# Mutations in a minibinder against glycine cleavage system H protein

Target, glycine cleavage system H protein from Agaricomycetes: MFSVLRQVSRTGSFRPRYTEAHEAISFDDSSKLGTVYITDYAQSSLGDVVFVELAKVGEKVEKGDNIGAVESVKAASDIYAPVSGVVKEINEALNSQPGLLNKSPEDKGWLCKIEVSDPSEVESLMTEEQYVEHCKCPGA

Starting design, a 92-residue helical minibinder: PSEEEREELLLERLEALFESLMIKREKIKDIIFKFKERGKKSKAKRLRKAKRKAFDELRERLAEAESDEEVEKAREKREEEMEELIREGRAQ

In silico complex, binder last:
């Protein structure tokens, strides 16, 4: 018996969008919340993460504002807001378990959730296909 | 030692220092946030870059350290740099 659940997909609302700085946002149209994380490409380039700086709940941000940082054995990288909005949640587990960014960057290692003020900003970000092509650039 | 062994040692050193370094990191984070609230975007950016540089220098010193004494000196140097950044940030 084939697993029917593996053939059922959610279209549209769960497809992430990407920035050139390797942030990703998964926007949920029903809650208007965008979950921000770093990509698997970004975490592998960083190596073992030691410190994660998170945004503050209630912080108003504009697209491109610095909202945090990740520091690792290999590098330090700033995190920029992929969209404008208000920070509604932060992943406090990262304060004691920064390695979640390595083990589960796109799931348990989420950074924050932003209540998106302008959903059209989500549409302006790179699709997965565009992001994959971005990662093929020399020096990436 | 292999590159993987050197990176593992560096990780162990950074993790051992994690809690001792967190207080001043939080203070600098608060100063950066206050600059952003007051519209002082260039000051926030400069302080963030200085914090990043202090971490990069700590990482380099810990990677090169050959004794516990050198590790402690690297920690102390970074703490002095962070204290200076806090003083400068609060004066502005």
């Amino acid at each position: 018996m084939f697993s029917v659940l593996r053939q059922v997909s959610r279209t549209g609302s769960f497809r992430p969008r990407y920035t050139e700085a390797h942030e990703a946002i998964s926007f949920d149209d029903s809650s208007k919340l965008g979950t921000v994380y770093i990509t698997d490409y970004a975490q592998s380039s960083l190596g073992d993460v030691v410190f994660v700086e998170l945004a503050k709940v209630g912080e108003k941000v504009e697209k491109g504002d610095n909202i945090g940082a990740v520091e690792s054995v290999k590098a330090a990288s700033d995190i920029y807001a992929p969209v404008s909005g208000v920070v509604k949640e932060i992943n406090e587990a990262l304060n004691s378990q920064p390695g979640l960014l390595n083990k589960s960057p796109e799931d348990k290692g989420w950074l924050c959730k932003i209540e998106v003020s302008d959903p059209s900003e989500v549409e302006s970000l790179m699709t997965e296909e565009q992001y994959v092509e971005h990662c093929k650039c020399p020096g990436a | 030692p292999s590159e993987e062994e050197r990176e593992e040692l560096l990780l162990e050193r950074l993790e051992a220092l994690f809690e001792s370094l967190m207080i001043k990191r939080e203070k600098i984070k608060d100063i950066i946030f206050k600059f952003k609230e007051r519209g002082k975007k260039s000051k926030a950016k400069r302080l963030r870059k200085a914090k990043r540089k202090a971490f990069d220098e700590l990482r380099e010193r810990l990677a090169e350290a050959e004794s516990d004494e050198e590790v402690e000196k690297a920690r102390e140097k970074r703490e002095e740099e962070m204290e200076e950044l806090i003083r400068e940030g609060r004066a502005q």

The site lay mostly on the target's strands, where V50 and F51 formed a hydrophobic patch with the loop residue V73. The target also presented acidic groups (D48, E53, E59, D65, E71 and D78) and the basic K56 and K74. Binder helices 1 and 2 faced this surface. Below, target residues are labelled as such, and all others belong to the binder. Structures and outcomes alike were computed, so they remain plausible predictions that no measurement has checked.

Step 1. F18->A + K29->N + F33->Y altered helix 1. F18 had rested on target F51, and F33 on target K56 and E59, while K29 had touched target E53 and hydrogen-bonded to the backbone of target L54. Computed binding went up, and this variant became the working design. All three positions kept their packing partners, although the backbone bond disappeared. The contacts did not explain the gain, and no single mutation could be credited.

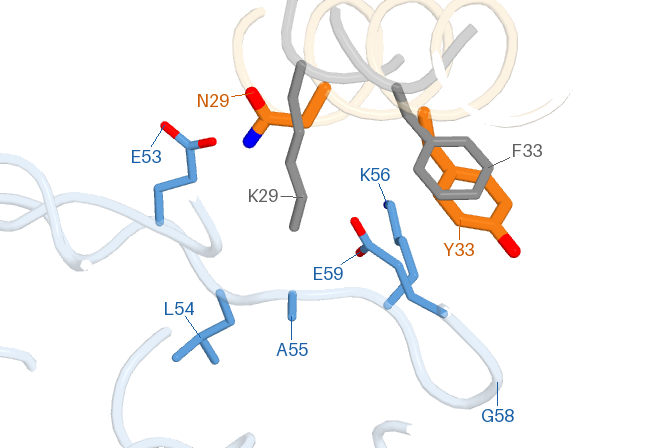
F33->Y and K29->N near target E53, L54, K56 and E59, with old side chains gray, new ones orange and target residues blue. In every panel, a dashed line is a polar contact in that particular model; the description keeps to bonds found in a majority of the models.

Step 2. Y33->E + K51->R replaced a ring lying against target K56 and E59, and a helix 2 lysine paired with target E53. Predicted affinity was essentially unchanged, and the working design stood. E33 still touched target K56 but brought its negative charge near target E59. R51 bridged target E53 and E71, and F55 gained contact with target S72. Repulsion at one position may have offset attraction at the other.

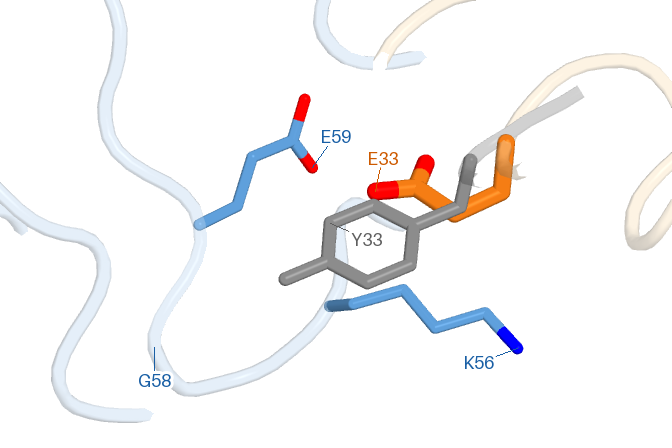
Y33->E beside target K56, G58 and E59.

Step 3. R59->W exchanged a helix 2 arginine that had leaned on target V73. The predicted effect was strongly negative, and the mutation was dropped. The binder could no longer be placed reliably on the target. A rigid, bulky ring may have fitted poorly beside this loop, or the positive charge may have mattered near so acidic a surface.

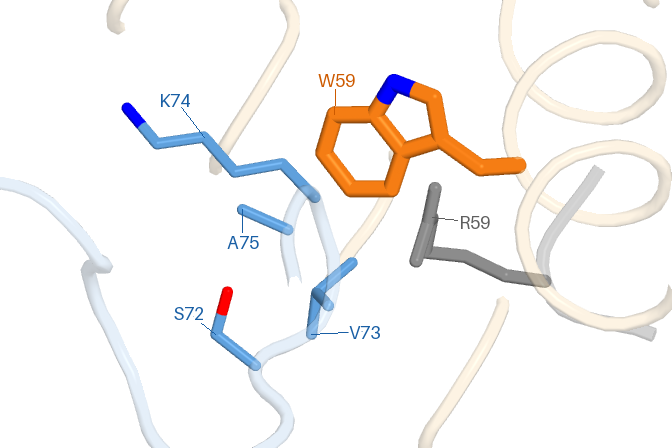
R59->W with target S72, V73, K74 and A75.

Step 4. L14->W + R25->K + R59->S involved both interface helices. L14 had contacted target V50 and V73, R25 had lain on target F51 while pairing with target E71, and R59 had touched target V73. Computed binding went down sharply, and the set was discarded. W14 additionally reached target F51, which F55 no longer touched. K25 kept the arginine's partners, and S59 hydrogen-bonded to the backbone of target V73. Tryptophan may have crowded the patch, though its effect was not isolated.

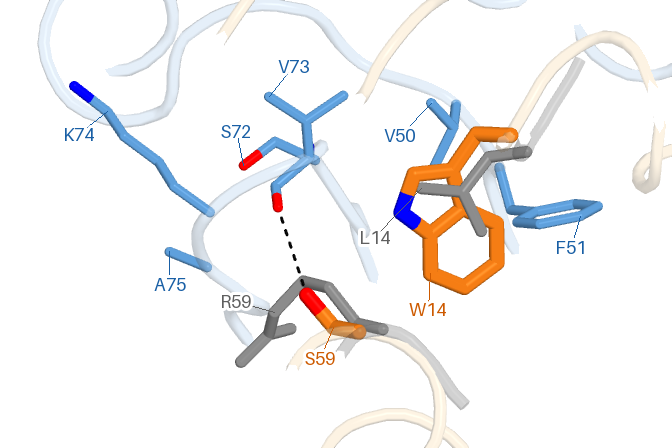
R59->S and L14->W around target V50, F51 and V73.

Step 5. In K36->L + R52->V, two basic residues became hydrophobic. K36 in helix 1 had bonded to target E59 and the backbone of target N66; R52 in helix 2 had bridged target E71 and D78 and touched target A76. Predicted affinity decreased greatly, so neither was kept. Both replacements only grazed the target, and N29 and Y33 lost contact with target E53 and E59, respectively. New contacts from R48 and F55 apparently could not compensate, but either mutation could have caused the decline.

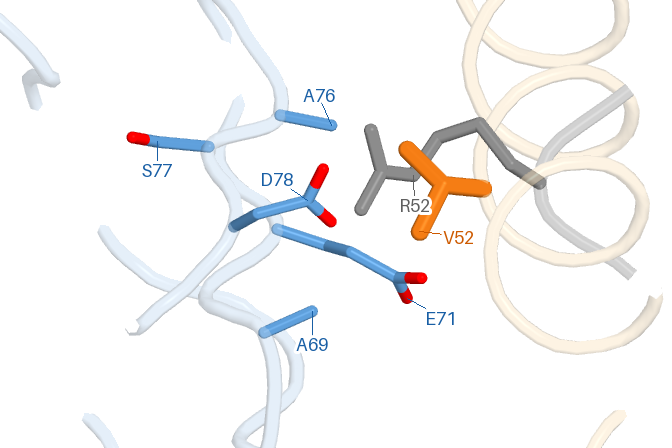
R52->V facing target A69, E71, A76 and D78.

Step 6. L14->K + N29->D put charges into helix 1, where L14 had met target V50 and V73 and N29 had met target E53. The predicted effect was large and negative, leaving the working design as it was. K14 paired with target D48 and left target V50, while L10 and L11 lost their hold on target V73. D29 sat near the like-charged target E53. Disrupted hydrophobic packing and repulsion probably outweighed the gains, which included a salt bridge from R59 to target E71.

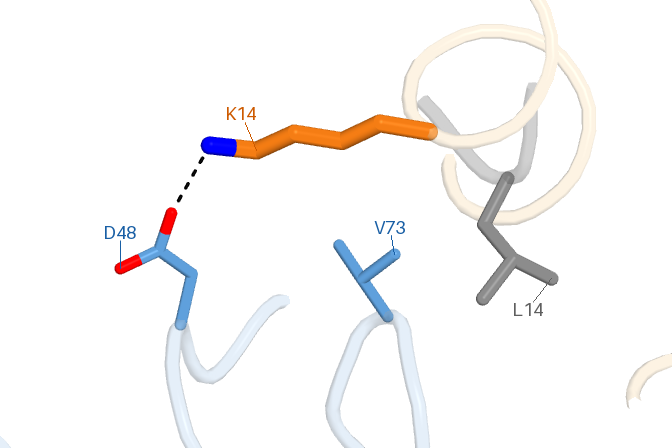
L14->K near target D48 and V73, with the old binder superimposed on the new pose.

Step 7. N29->Q + K73->E lengthened the amide touching target E53 and reversed a helix 3 charge that had no lasting target contact. Computed binding stayed about level, and the pair was not adopted. Q29 still met target E53, and E73 stayed out of the interface. K41 found target E62, while F55 traded target F51 for target A76. Either amide seemed acceptable at position 29.

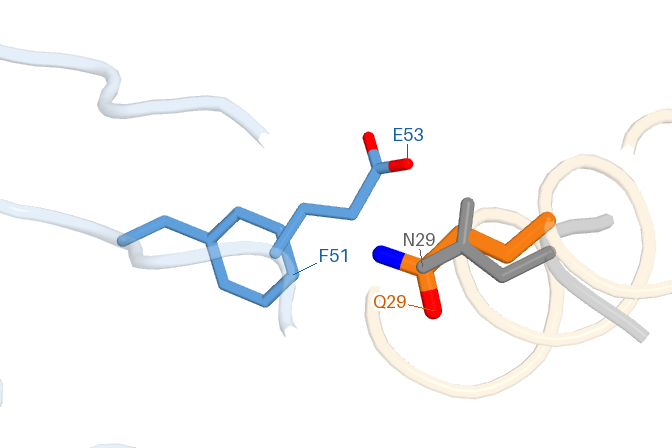
N29->Q next to target F51 and E53.

Step 8. R25->Y + R48->Y + R52->I replaced three arginines. R25 had engaged target F51 and E71, R48 in helix 2 had bonded to target E53 and N66, and R52 had reached target E71, A76 and D78. Predicted affinity decreased steeply, and the variant was set aside. No dependable arrangement of the complex emerged. Removing so much positive charge opposite the target's acids was a plausible cause, as was the added bulk of the rings.

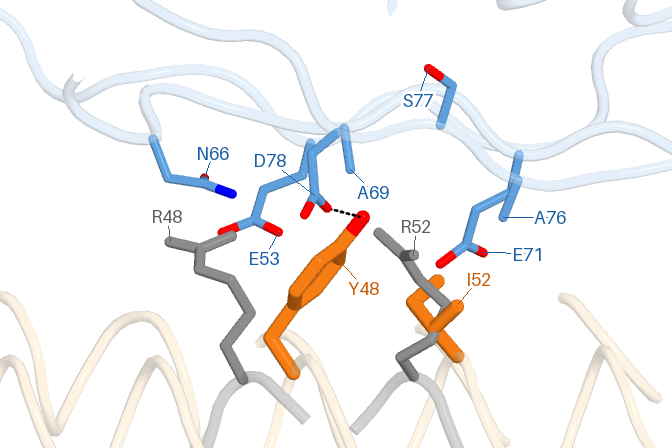
R48->Y and R52->I among target E53, N66, E71, A76 and D78.

Step 9. L11->I + R48->A changed a helix 1 leucine lying against target D48 and V73, and the arginine bonded to target E53 and N66. Computed binding went far down, and neither mutation was retained. The binder's position became uncertain. Alanine could not supply arginine's polar bonds, and beta-branched isoleucine may have suited the helix less well, but their shares could not be separated.

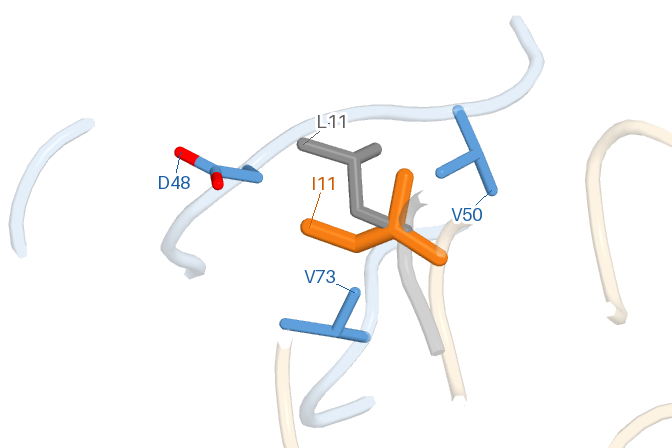
L11->I alongside target D48, V50 and V73.

Step 10. Before L10->G + N29->Y + R48->S, L10 in helix 1 had touched target V73, N29 had touched target E53, and R48 had held target E53 and N66. The predicted effect was heavily negative, and the working design remained. The modelled complex was too uncertain for contacts to be read. As in steps 8 and 9, R48 had been removed, which suggested that it mattered, although glycine could also have loosened helix 1.

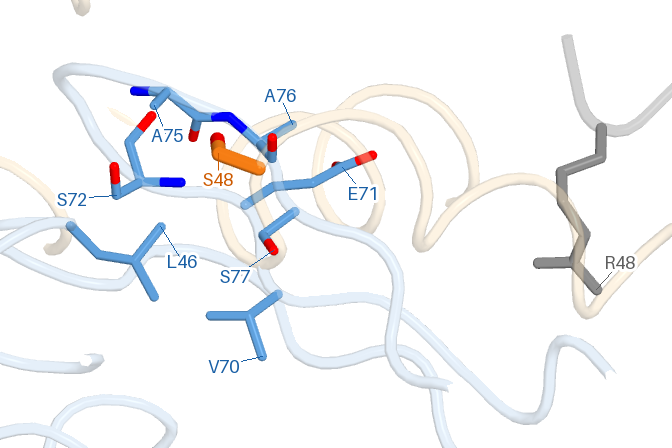
R48->S with target L46, V70, E71, S72 and A76, the variant overlaid on the earlier design's pose.

Step 11. K51->R, by itself, replaced the lysine salt-bridged to target E53. Predicted affinity increased, and the mutation entered the working design. R51 paired with both target E53 and E71, F55 gained target S72, and R52 hydrogen-bonded to the backbone of target A76. Arginine's longer reach and broad guanidinium group probably let it span the acids. The result also implied that Y33->E had cancelled this benefit in step 2.

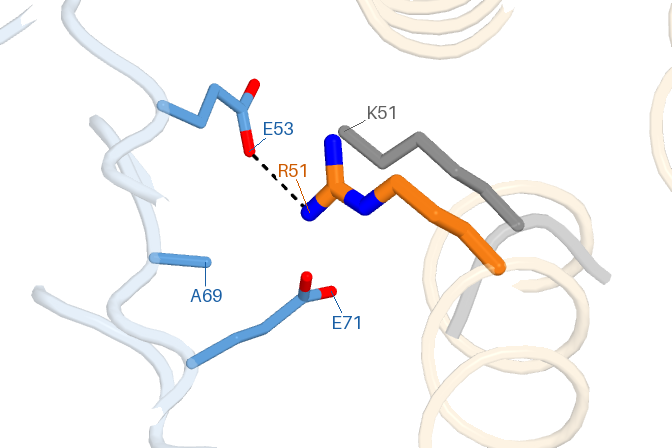
K51->R with target E53, A69 and E71.

Step 12. R25->L + R52->Y + F55->N altered the middle of the interface. R25 had contacted target F51 and E71, R52 had met target A76 and D78, and F55 in helix 2 had covered target F51, E71 and S72. Computed binding went down by a wide margin, and the changes were dropped. No trustworthy placement was found. Losing both an aromatic ring and a salt bridge around target F51 and E71 may have undermined the interface, though no mutation was isolated.

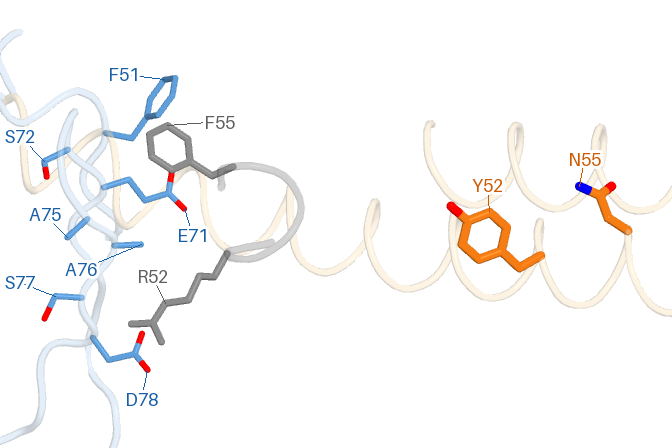
R52->Y and F55->N near target F51, E71, S72, A76 and D78, with the variant superimposed on the earlier design's pose.

Step 13. L14->W + Y33->W enlarged residues toward opposite ends of helix 1, where L14 had touched target V50 and V73, and Y33 target K56 and E59. A large decrease in predicted affinity followed, and the pair was discarded. W33 kept the same partners, while W14 added target F51. L21 lost target F51, E7 approached the like-charged target D48, and the salt bridges from K41 to target D65 and from R51 to target E71 broke. Despite new backbone bonds from R48 and R59, the extra bulk seemed to shift the binder unfavorably.

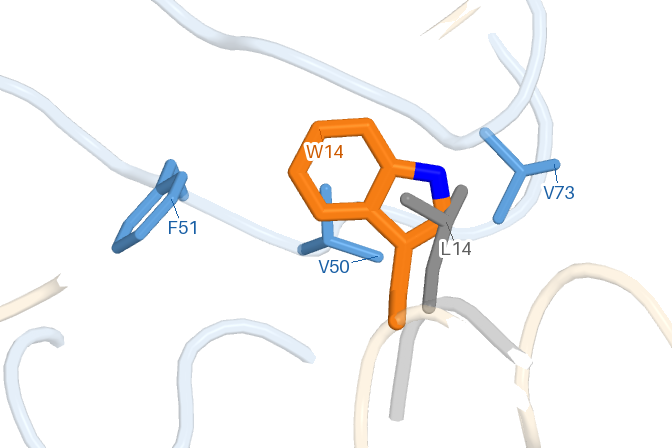
L14->W against target V50, F51 and V73.

Step 14. I32->Y changed a helix 1 residue that had only brushed target E53. The predicted effect was negative, so isoleucine stayed. Y32 made marginal contact with target N66, and N29 and Y33 gained hydrogen bonds. However, K41 lost target D65, R48 stopped packing against target N66, and R51 lost target E71. The ring may have favored helix 1 contacts at a greater cost to helix 2.

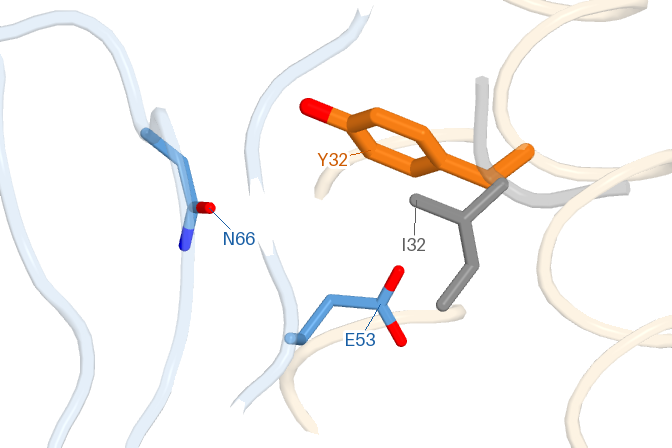
I32->Y near target E53 and N66.

Step 15. Y33->Q removed the ring that had rested against target K56 and E59. Computed binding held roughly steady, and the working design kept tyrosine. Q33 lay against target K56 and hydrogen-bonded to target E59, while E37 formed a salt bridge with target K56. A neutral polar side chain could apparently stand in for the ring.

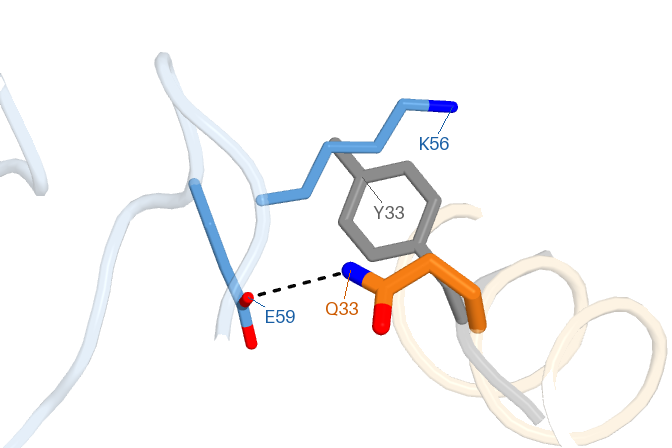
Y33->Q beside target K56 and E59.

Step 16. L14->W + L21->I replaced helix 1 leucines over the hydrophobic patch, L14 on target V50 and V73 and L21 on target F51. Predicted affinity decreased markedly, and both leucines were kept. W14 retained its partners, but I21 had no stable contact and R52 lost its backbone bond to target A76. E7 paired with target K74 while nearing target D48. Every variant containing W14 had now fared much worse, pointing to a size limit, although each carried other mutations.

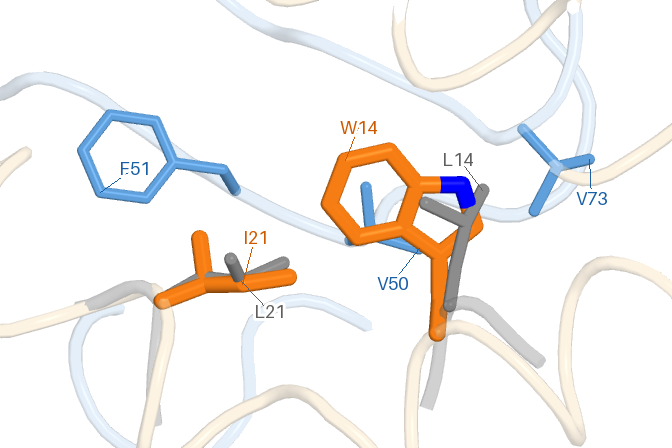
L14->W and L21->I over target V50, F51 and V73.

Step 17. A18->S + D30->P + K36->R all fell in helix 1. A18 had touched target F51, D30 had skimmed target K56, and K36 had bonded to target E59 and N66. Computed binding went down severely, and the set was not carried forward. R36 reproduced the lysine's bonds, but S18 and P30 made no persistent contact. L21, Y33 and R51 lost target F51, E59 and E71, respectively. Proline probably distorted the helix, and a polar serine beside the patch may have added to the cost.

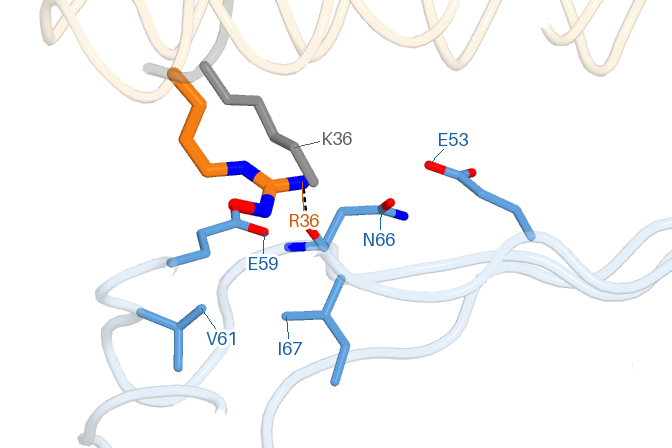
K36->R among target E53, E59, V61, N66 and I67.

Step 18. S42->G + R52->A trimmed two helix 2 residues. S42 had lacked a regular partner, whereas R52 had paired with target D78 and met target A76 through packing and a backbone hydrogen bond. The predicted effect was positive, and both mutations joined the working design. G42 made no steady contact, and A52 scarcely reached target E71 and A76. K36 gained a hydrogen bond to target N66 as R48 lost its own. These contacts did not explain the gain, but R48 now paired with target D78, which may have made R52 dispensable.

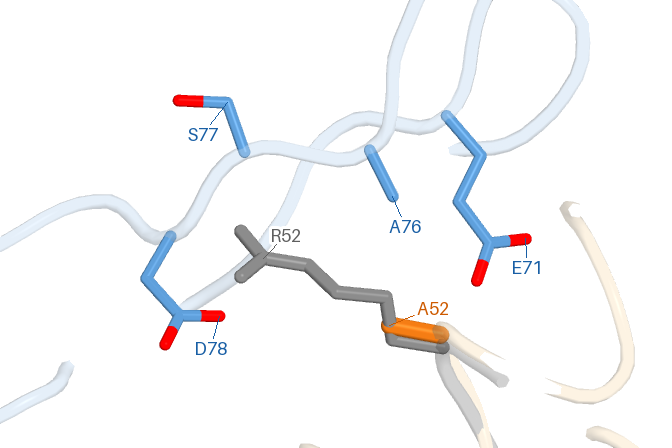
R52->A opposite target E71, A76, S77 and D78.

The best design overall came from step 18 and carried F18->A + K29->N + F33->Y + S42->G + K51->R + R52->A. Its predicted affinity was far above that of the starting design, and its interface was modelled with confidence.

Final design: PSEEEREELLLERLEALAESLMIKREKINDIIYKFKERGKKGKAKRLRKARAKAFDELRERLAEAESDEEVEKAREKREEEMEELIREGRAQ

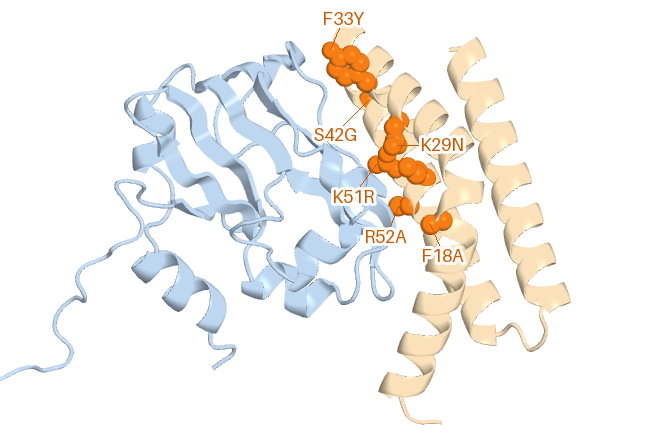
The whole final complex, with the target pale blue, the binder pale orange and side chains that differ from the start as orange spheres.

Against this target, the predictions favored closely fitted hydrophobic side chains flanked by positive charges. L10, L11 and L14 gathered around target V73, with L14 also on target V50, while A18, L21, M22 and F55 surrounded target F51. Leucine suited positions 10, 11, 14 and 21, and alanine sufficed at 18. The clearest single gain was arginine at 51, spanning target E53 and E71. R25, K36, K41 and R48 met target E71, E59, D65 and D78, respectively, and R59 lay against target V73. Neutral polar residues served at 29 (asparagine or glutamine) and 33 (tyrosine or glutamine). Position 52 needed no charge, since alanine was accepted there alongside G42.

The predictions disfavored tryptophan at 59 and tyrosine at 32, each tested alone, and glutamate at 33 near target E59. With less certainty, because the mutations came in groups, they also argued against bulk or charge at 14, an acid at 29, proline within helix 1, and replacement of R25, R48 or F55.